Designing an antibody Fv against Phytoplasma translation initiation factor IF-1

Target sequence: MDKSNIKDARVVGVFPNATFQLELLDNKKVIFARISGKIKVNNIRILLGDRVQVDSTKRIVYRYIDKNIDKK

Starting Fv, with the heavy and light chains each numbered sequentially: VH: QVQLQQSGPEDVKPGASVKISCKASGYSSTYSTLGLNWVKQSPGKGLEWLAHIFTPDLKYYNPSLKSRATLTVDKSSSTVYLELRSLTSEDSSVYYCARDRYLEPSFPMAYWGQGTTVTVSS VL: DIVMTQTPSSLPVSLGDQASISCRSSQSDTDEWDDTEVEWYLQKPGQSPKLLIYKISNRLSGVPDRFSGSGSGTDFTLKISRVEAEDLGIYYCFQSGYPYRTFGAGTKLELK

Co-folded model of the target and the binder:
Amino acid sequence: MDKSNIKDARVVGVFPNATFQLELLDNKKVIFARISGKIKVNNIRILLGDRVQVDSTKRIVYRYIDKNIDKK
Amino acid sequence: QVQLQQSGPEDVKPGASVKISCKASGYSSTYSTLGLNWVKQSPGKGLEWLAHIFTPDLKYYNPSLKSRATLTVDKSSSTVYLELRSLTSEDSSVYYCARDRYLEPSFPMAYWGQGTTVTVSS
Amino acid sequence: DIVMTQTPSSLPVSLGDQASISCRSSQSDTDEWDDTEVEWYLQKPGQSPKLLIYKISNRLSGVPDRFSGSGSGTDFTLKISRVEAEDLGIYYCFQSGYPYRTFGAGTKLELK
Repeated sequence: MDKSNIKDARVVGVFPNATFQLELLDNKKVIFARISGKIKVNNIRILLGDRVQVDSTKRIVYRYIDKNIDKK
Repeated sequence: QVQLQQSGPEDVKPGASVKISCKASGYSSTYSTLGLNWVKQSPGKGLEWLAHIFTPDLKYYNPSLKSRATLTVDKSSSTVYLELRSLTSEDSSVYYCARDRYLEPSFPMAYWGQGTTVTVSS
Repeated sequence: DIVMTQTPSSLPVSLGDQASISCRSSQSDTDEWDDTEVEWYLQKPGQSPKLLIYKISNRLSGVPDRFSGSGSGTDFTLKISRVEAEDLGIYYCFQSGYPYRTFGAGTKLELK
């Protein structure tokens, strides 16, 4: 039961060292986040406008693809 | 070395509109990566945050504006505009633009324009 | 809707004095998702505001180390260990939240 640990977000800023500003979709707050090790190891690129999941330690753990935007 | 240049002073009548500008120079001007704020200062008063634009699709407005304000951007000139409508004497102020700076892990308003004086007089 | 209450509104000093400016927020937000931070700005007469302190206690590059910020919860403080003439002006605290950001009313640091 991890809903407080994972949120959907949209990438609104991209910065050096795999660092991002994210708009949280539930409350429109903007936070600062980094990619998770899993994102890095799988060579997943995060771009402006992408939909992502972020955990409460402020790590991006999942990137949605354009055809499969699914809110959990 | 970021420079923010604001448009010149405006003298207008009550009920009119004004559109003031903030042009960035001296760096890569992808405003969609770093936010830009507008801040109001009435004569002899303190600072009031008015608005913040991250992207053309992500803008925040202080409710004190009562939906009288619109932020727009001209990417080709690296200029952000603030339009204020239905002006009253309460809107007579200096208006500053202020741009966020990435100071990992925060985005404080580190770059400020010189201010634009708007005077609303009958 | 966060209110930032600054005290005092005016702080008369002699050069070389220590100065302390307090800022209290109306809300304490312990939400791990909230990146709201307290910042301090100085506005000298006839000038635009300038950033001094971000994220409660970090000095912007070029700000002298006589400036220090501290605080947690609802209570935040800016201290100046030895006031110099260039430090005179109005100090504002600021909370960097969303969707609305808020300045305190200001504290005028001025000579006795």

Every structure and every change in binding described here is computed, and none is measured in the laboratory.

Round 1. Judged against the starting design, our first parent, heavy Thr33→Leu confers essentially no change in predicted binding. Threonine rests against target Phe15, whereas leucine finds no lasting partner, and heavy Tyr102 also leaves target Pro16. These contacts appear dispensable, and the parent stays.

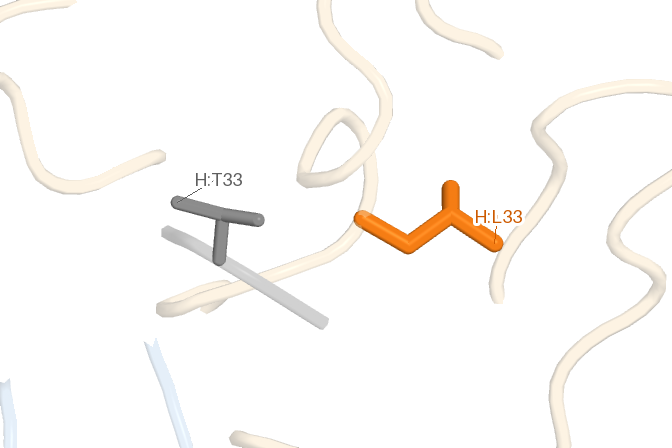
Heavy Thr33→Leu with the old binder overlaid on the new pose, the old side chain gray and the new orange; target residues, blue in other close-ups, are too distant to draw. Each close-up shows one of several predicted models, with close polar atoms joined by dashes; only those that persist from model to model count as bonds in the text.

Round 2. Modelled binding by the heavy Leu34→Tyr, heavy Pro105→Thr variant resembles that of the parent. Neither residue at 34 engages the target, and threonine takes over proline's contact with target Phe32. Among the losses is the salt bridge from heavy Glu104 to target Arg34, which suggests that this charge pair contributes little. Neither mutation is kept.

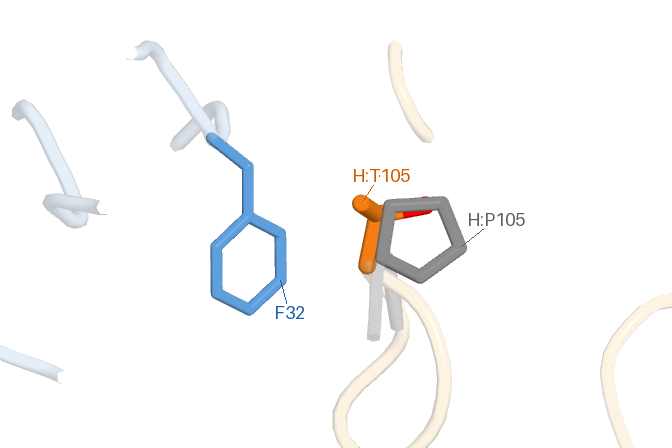
Heavy Pro105→Thr beside target Phe32.

Round 3. Heavy Leu58→Phe with light Pro99→Ser is predicted to be favorable for binding. In CDR-H2, leucine lies against target Val12 and Glu23, while phenylalanine reaches target Gly49, whose lack of a side chain can let a flat ring approach closely. In CDR-L3, serine hydrogen-bonds to target Glu23 where proline made no regular contact, and light Gly97 gains a backbone bond with target Val30. Heavy Tyr60 gives up its bond to the target Lys28 backbone. We cannot divide the credit, and both mutations enter the new parent.

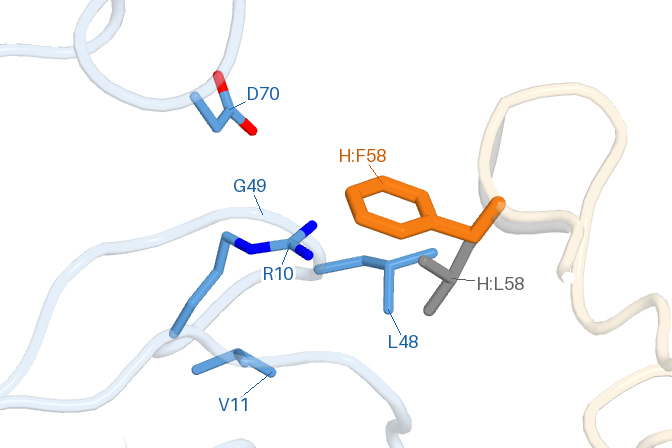
Heavy Leu58→Phe near target Arg10, Val11, Leu48 and Gly49, with the old binder overlaid on the new pose.

Round 4. Were the binder to take on heavy Glu104→Trp and light Ser96→Val, the expected result would be a large loss of binding. The original residues only graze target Arg34 and Val30, respectively, so their contacts do not explain the drop. The variant cannot be placed reliably on the target, leaving the cause open. We keep the parent.

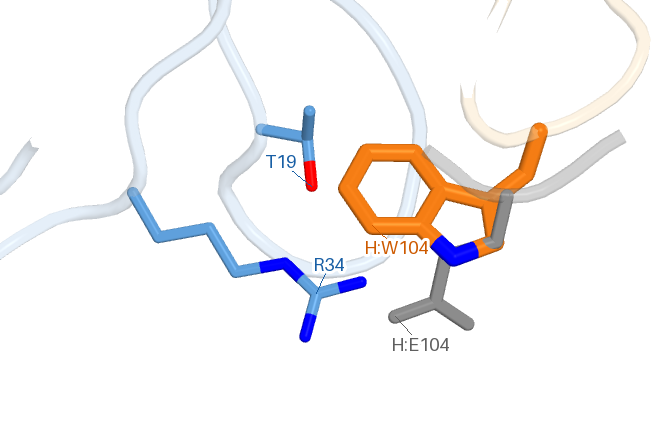
Heavy Glu104→Trp near target Thr19 and Arg34.

Round 5. For the heavy Phe107→Leu variant, the computed verdict is an improved binder. This is surprising, since the CDR-H3 phenylalanine lies against target Phe15 and Phe32, and leucine holds on to neither. Light Glu32 gains contact with target Ser56, but light Asp34 loses its salt bridge to target Lys29. The smaller side chain may let the loops settle differently, though the contacts offer no clear explanation. This variant becomes the parent.

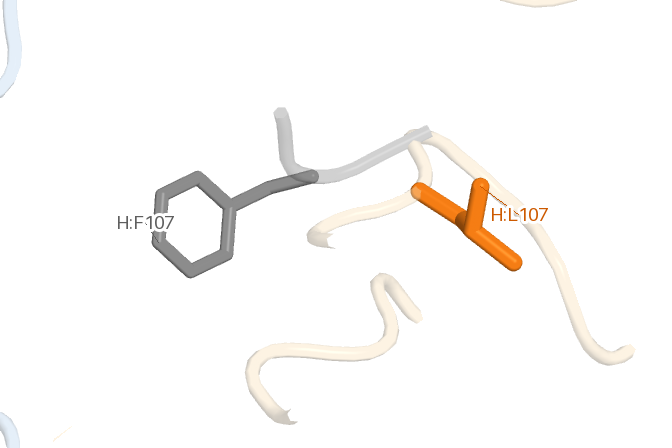
Heavy Phe107→Leu with the old binder overlaid on the new pose and no target residue near enough to draw.

Round 6. Relative to the parent, heavy Tyr102→Gln with light Ser99→Asn confers diminished predicted binding. Glutamine still meets target Phe15, but without an aromatic ring. Serine has been bonding to target Glu23 and to the target Lys28 backbone, the latter both through its own backbone and through a further hydrogen bond. Asparagine loses that further bond, and the salt bridge to target Lys29 passes from light Asp31 to light Asp34. Either mutation could be responsible, and both are dropped.

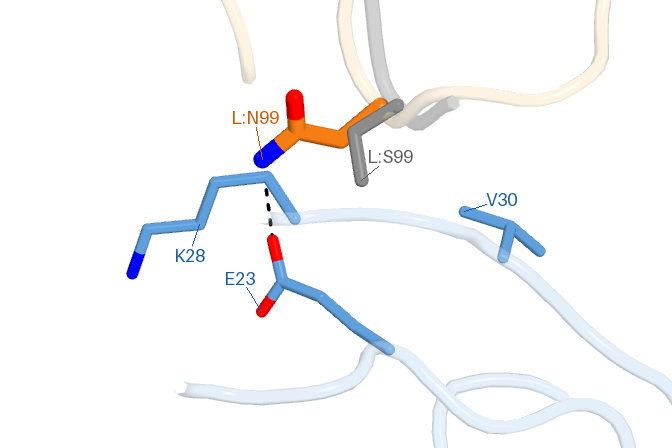
Light Ser99→Asn among target Glu23, Lys28 and Val30.

Round 7. Computed binding by the heavy Ser32→Tyr, light Tyr98→Arg variant is about level with the parent's. The serine only brushes target Leu48, and its replacement has no persistent contact. Arginine lies along target Lys28 and Lys29 just as tyrosine does. Despite its like charge, its long side chain can presumably pack against the hydrocarbon stems of the lysines. The parent is unchanged.

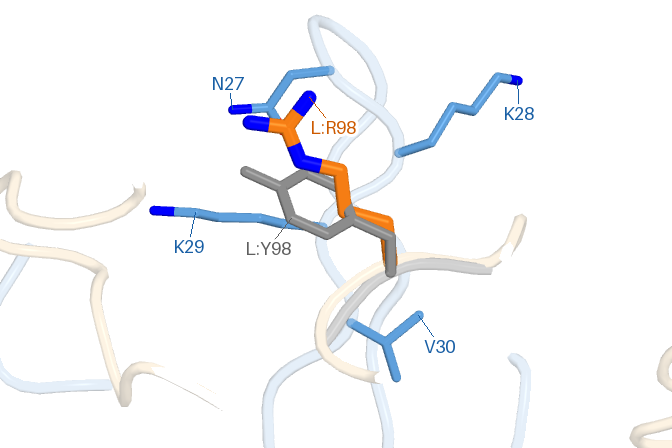
Light Tyr98→Arg beside target Asn27, Lys28, Lys29 and Val30.

Round 8. Heavy Phe58→Met with light Ser99→Tyr is strongly unfavorable for predicted binding. Phenylalanine spans target Arg10, Val12 and Gly49 in the parent, whereas methionine reaches only Val12. Tyrosine keeps the backbone pairing with target Lys28 but loses serine's other hydrogen bonds, including the one to target Glu23. A hydroxyl at the far end of a ring is probably misplaced for this job. Both sites lose contacts, so neither alone can be blamed, and the pair is discarded.

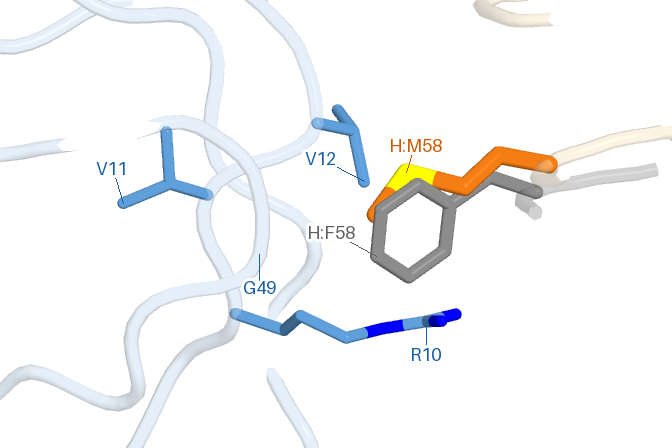
Heavy Phe58→Met against target Arg10, Val11, Val12 and Gly49.

Round 9. Were the binder to take on light Tyr98→Pro, the modelled result would be a severe loss of binding. Tyrosine's contacts with target Lys28 and Lys29 give way to a complex too uncertain to interpret. Since arginine is tolerated here, the aromatic ring is unlikely to be essential. Proline may be too short, or may distort the loop between light Gly97 and Ser99, both of which pair with the target backbone. Tyrosine stays.

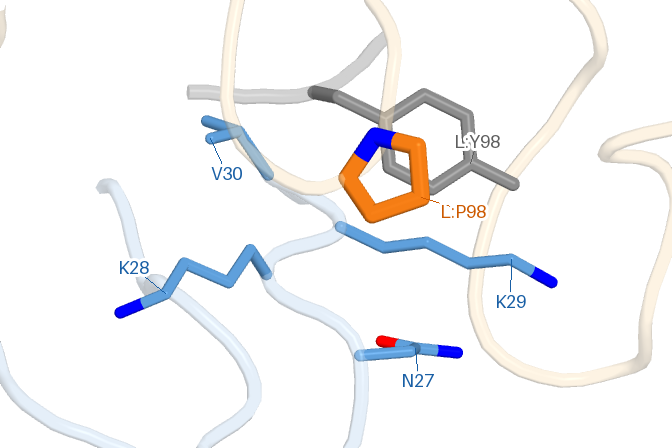
Light Tyr98→Pro overlaid on the earlier design's pose, near target Asn27, Lys28, Lys29 and Val30.

Round 10. For the heavy Phe58→Leu, light Ser99→Pro variant, the predicted verdict is a badly impaired binder. This pair reverses round 3. Leucine retains only target Val12 from the ring's patch. Proline, with neither a hydroxyl nor a backbone NH to donate, touches target Lys28 but makes none of serine's hydrogen bonds. The result supports the value of the existing pair, which we retain.

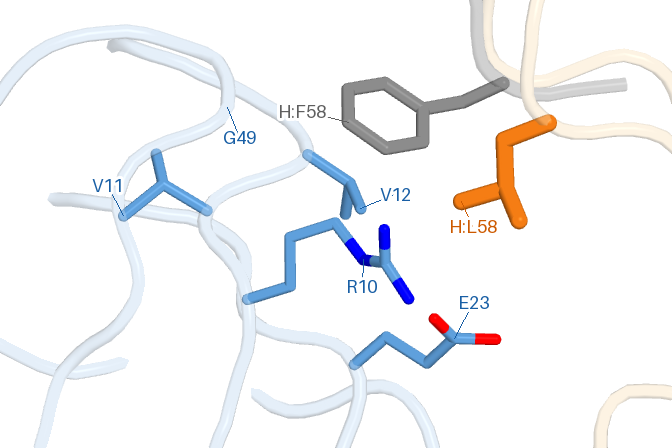
Heavy Phe58→Leu near target Arg10, Val11, Val12, Glu23 and Gly49.

Round 11. Compared with the parent, light Ser99→Arg confers greatly diminished binding in the prediction. Arginine forms a salt bridge with target Glu23 and keeps the backbone pairing with target Lys28, but loses the additional bond to that backbone. Heavy Phe54 also parts from target Val12, and light Asp31 from target Lys29. This mutation isolates position 99, and we infer that a small, well-placed hydroxyl matters more here than complementary charge. Serine stays.

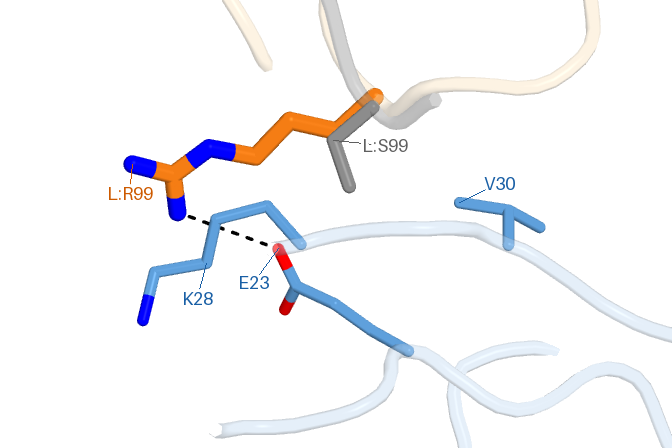
Light Ser99→Arg among target Glu23, Lys28 and Val30.

Round 12. Predicted binding by the heavy Ser32→Asn, light Trp33→Tyr variant surpasses that of the parent. Asparagine makes no sustained contact where serine skimmed target Leu48. In CDR-L1, tryptophan covers target Asn5, Ile6, Lys7, Leu24, Asp55 and Ser56. Tyrosine instead settles against target Ile31, Ser56 and Lys58, preserving the hydrogen bond to the target Asp55 backbone, while light Asp35 gains a backbone bond to target Lys29. The smaller ring may fit better, but its effect is not isolated. Both mutations are carried forward.

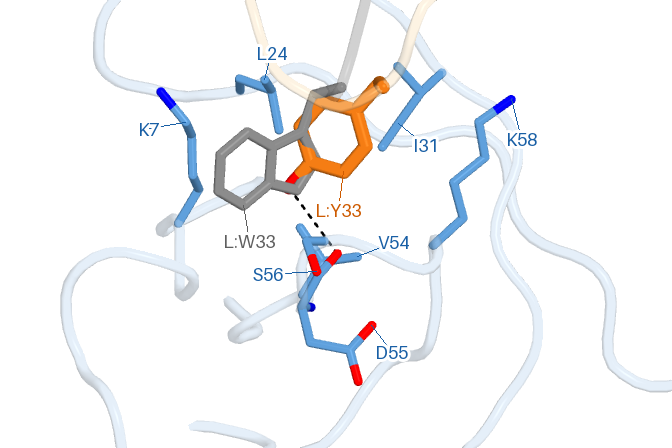
Light Trp33→Tyr near target Lys7, Leu24, Ile31, Asp55, Ser56 and Lys58.

Round 13. Heavy Tyr102→Phe with heavy Pro105→Met is computed to be unfavorable for binding. Phenylalanine keeps tyrosine's contacts with target Phe15 and Phe32 and adds target Pro16. Methionine reaches target Thr19 and Phe32, where proline has no stable contact in this parent. However, heavy Leu103 leaves target Phe15, and light Tyr98 leaves target Asn27 and Lys28. Packing gained in one place may cost packing elsewhere, and we keep neither mutation.

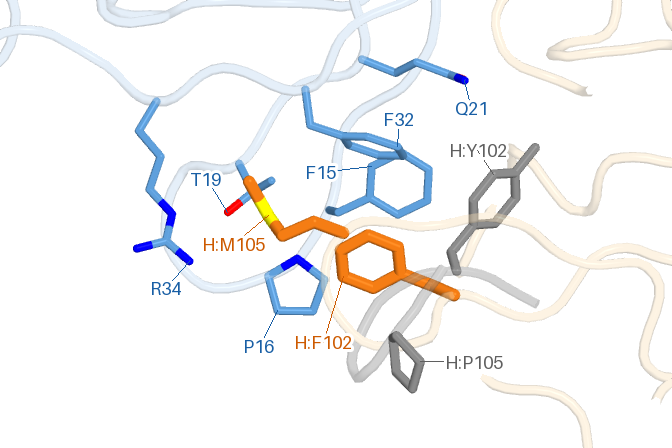
Heavy Tyr102→Phe and Pro105→Met near target Phe15, Pro16, Thr19 and Phe32.

Round 14. Were the binder to take on heavy Thr55→Ile, we would expect weaker binding. Both side chains touch target Leu48, but with isoleucine present, heavy Phe58 loses its own contact with that leucine. Heavy Thr33 and Tyr102 also lose target Phe15 and Phe32, respectively. The extra bulk or missing hydroxyl may unsettle the surrounding fit, even though the partner is hydrophobic. Threonine stays.

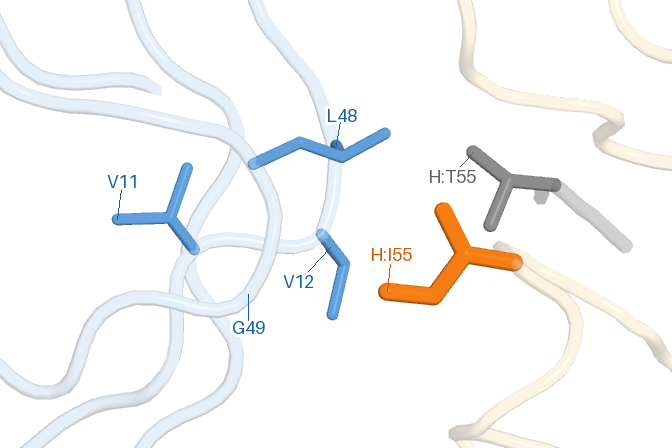
Heavy Thr55→Ile near target Val11, Val12, Leu48 and Gly49.

Round 15. For the heavy Phe58→Val, light Ser99→Met variant, the modelled verdict is a much poorer binder. Valine keeps target Val12 but gives up target Arg10, Leu48 and Gly49. Methionine packs against target Glu23, Lys28 and Val30, yet retains only the backbone pairing among serine's hydrogen bonds. New polar contacts from light Asp31 and Tyr33 evidently do not compensate. The two effects cannot be separated, and the parent stands.

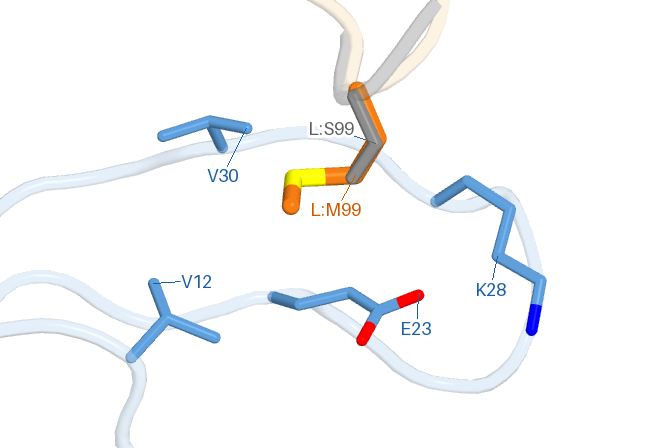
Light Ser99→Met among target Val12, Glu23, Lys28 and Val30.

Round 16. Set against the parent, heavy Pro56→Glu confers no appreciable change in predicted binding. Neither residue has a regular partner on the target. Although this position lies between CDR-H2 residues that do make contact, it seems to tolerate a charge. With nothing gained, proline remains.

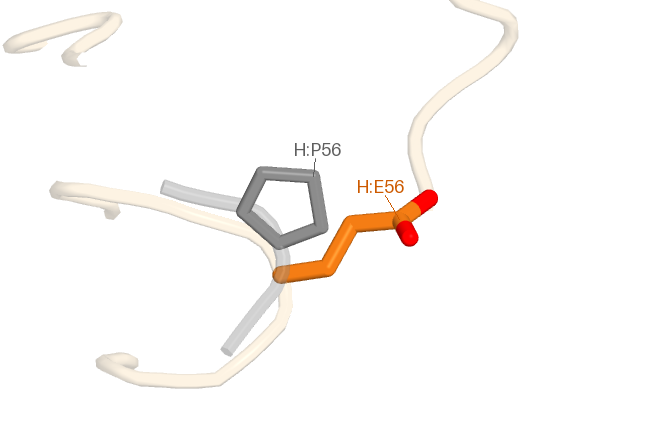
Heavy Pro56→Glu, with no target residue close enough to draw.

Round 17. Computed binding by the heavy Phe54→Asp variant trails far behind that of the parent. Phenylalanine sits against target Val12, Gln21 and Val30, while the aspartate variant yields no trustworthy pose. A short, charged side chain probably cannot cover this largely nonpolar patch, and burying it would mean stripping away its water. The mutation is rejected.

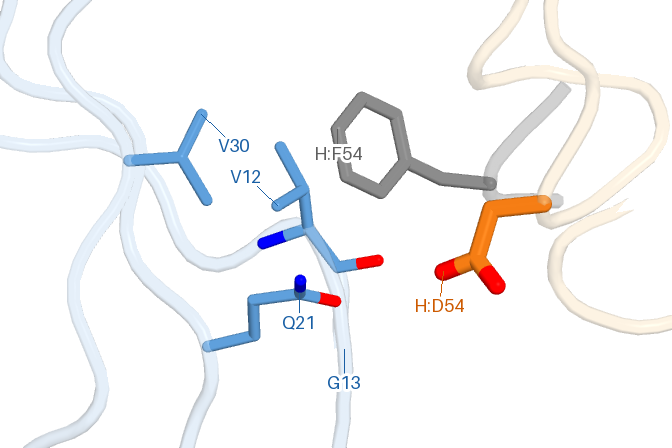
Heavy Phe54→Asp overlaid on the earlier design's pose, near target Val12, Gly13, Gln21 and Val30.

The best design overall is the parent established in round 12, carrying heavy Ser32→Asn, Leu58→Phe and Phe107→Leu with light Trp33→Tyr and Pro99→Ser. Its predicted binding is far better than that of the starting design, though the modelled interface is only moderately certain.

Final sequence: VH: QVQLQQSGPEDVKPGASVKISCKASGYSSTYNTLGLNWVKQSPGKGLEWLAHIFTPDFKYYNPSLKSRATLTVDKSSSTVYLELRSLTSEDSSVYYCARDRYLEPSLPMAYWGQGTTVTVSS VL: DIVMTQTPSSLPVSLGDQASISCRSSQSDTDEYDDTEVEWYLQKPGQSPKLLIYKISNRLSGVPDRFSGSGSGTDFTLKISRVEAEDLGIYYCFQSGYSYRTFGAGTKLELK

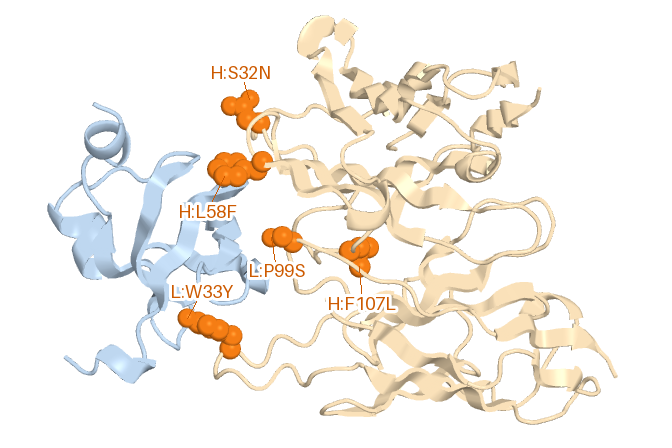
The final complex, with the target pale blue, the binder pale orange and the side chains that differ from the start as orange spheres.

What does this target want? On the heavy chain, the predictions favor aromatic cover: Phe54 over target Val12, Gln21 and Val30, and Phe58 over target Arg10, Val12, Leu48 and Gly49, with a modest threonine at 55. Heavy Tyr102 and Leu103 cover target Phe15, while position 107 does better as leucine than as phenylalanine.

On the light chain, they favor a CDR-L3 that pairs with the target backbone at Lys28 and Val30, with a long side chain at 98 and a small serine at 99 bonding to target Glu23. The favored CDR-L1 places Tyr33 against target Ile31, Ser56 and Lys58, with light Asp29 and Asp35 forming salt bridges to target Lys29 and Lys58. Support for heavy Phe58, heavy Tyr102 and light Tyr33 comes only from paired mutations.

The predictions argue against aspartate at heavy 54, isoleucine at heavy 55, proline at light 98 and bulky residues at light 99. Throughout, they favor preserving the fit of neighboring residues over adding a salt bridge or hydrophobic contact for its own sake.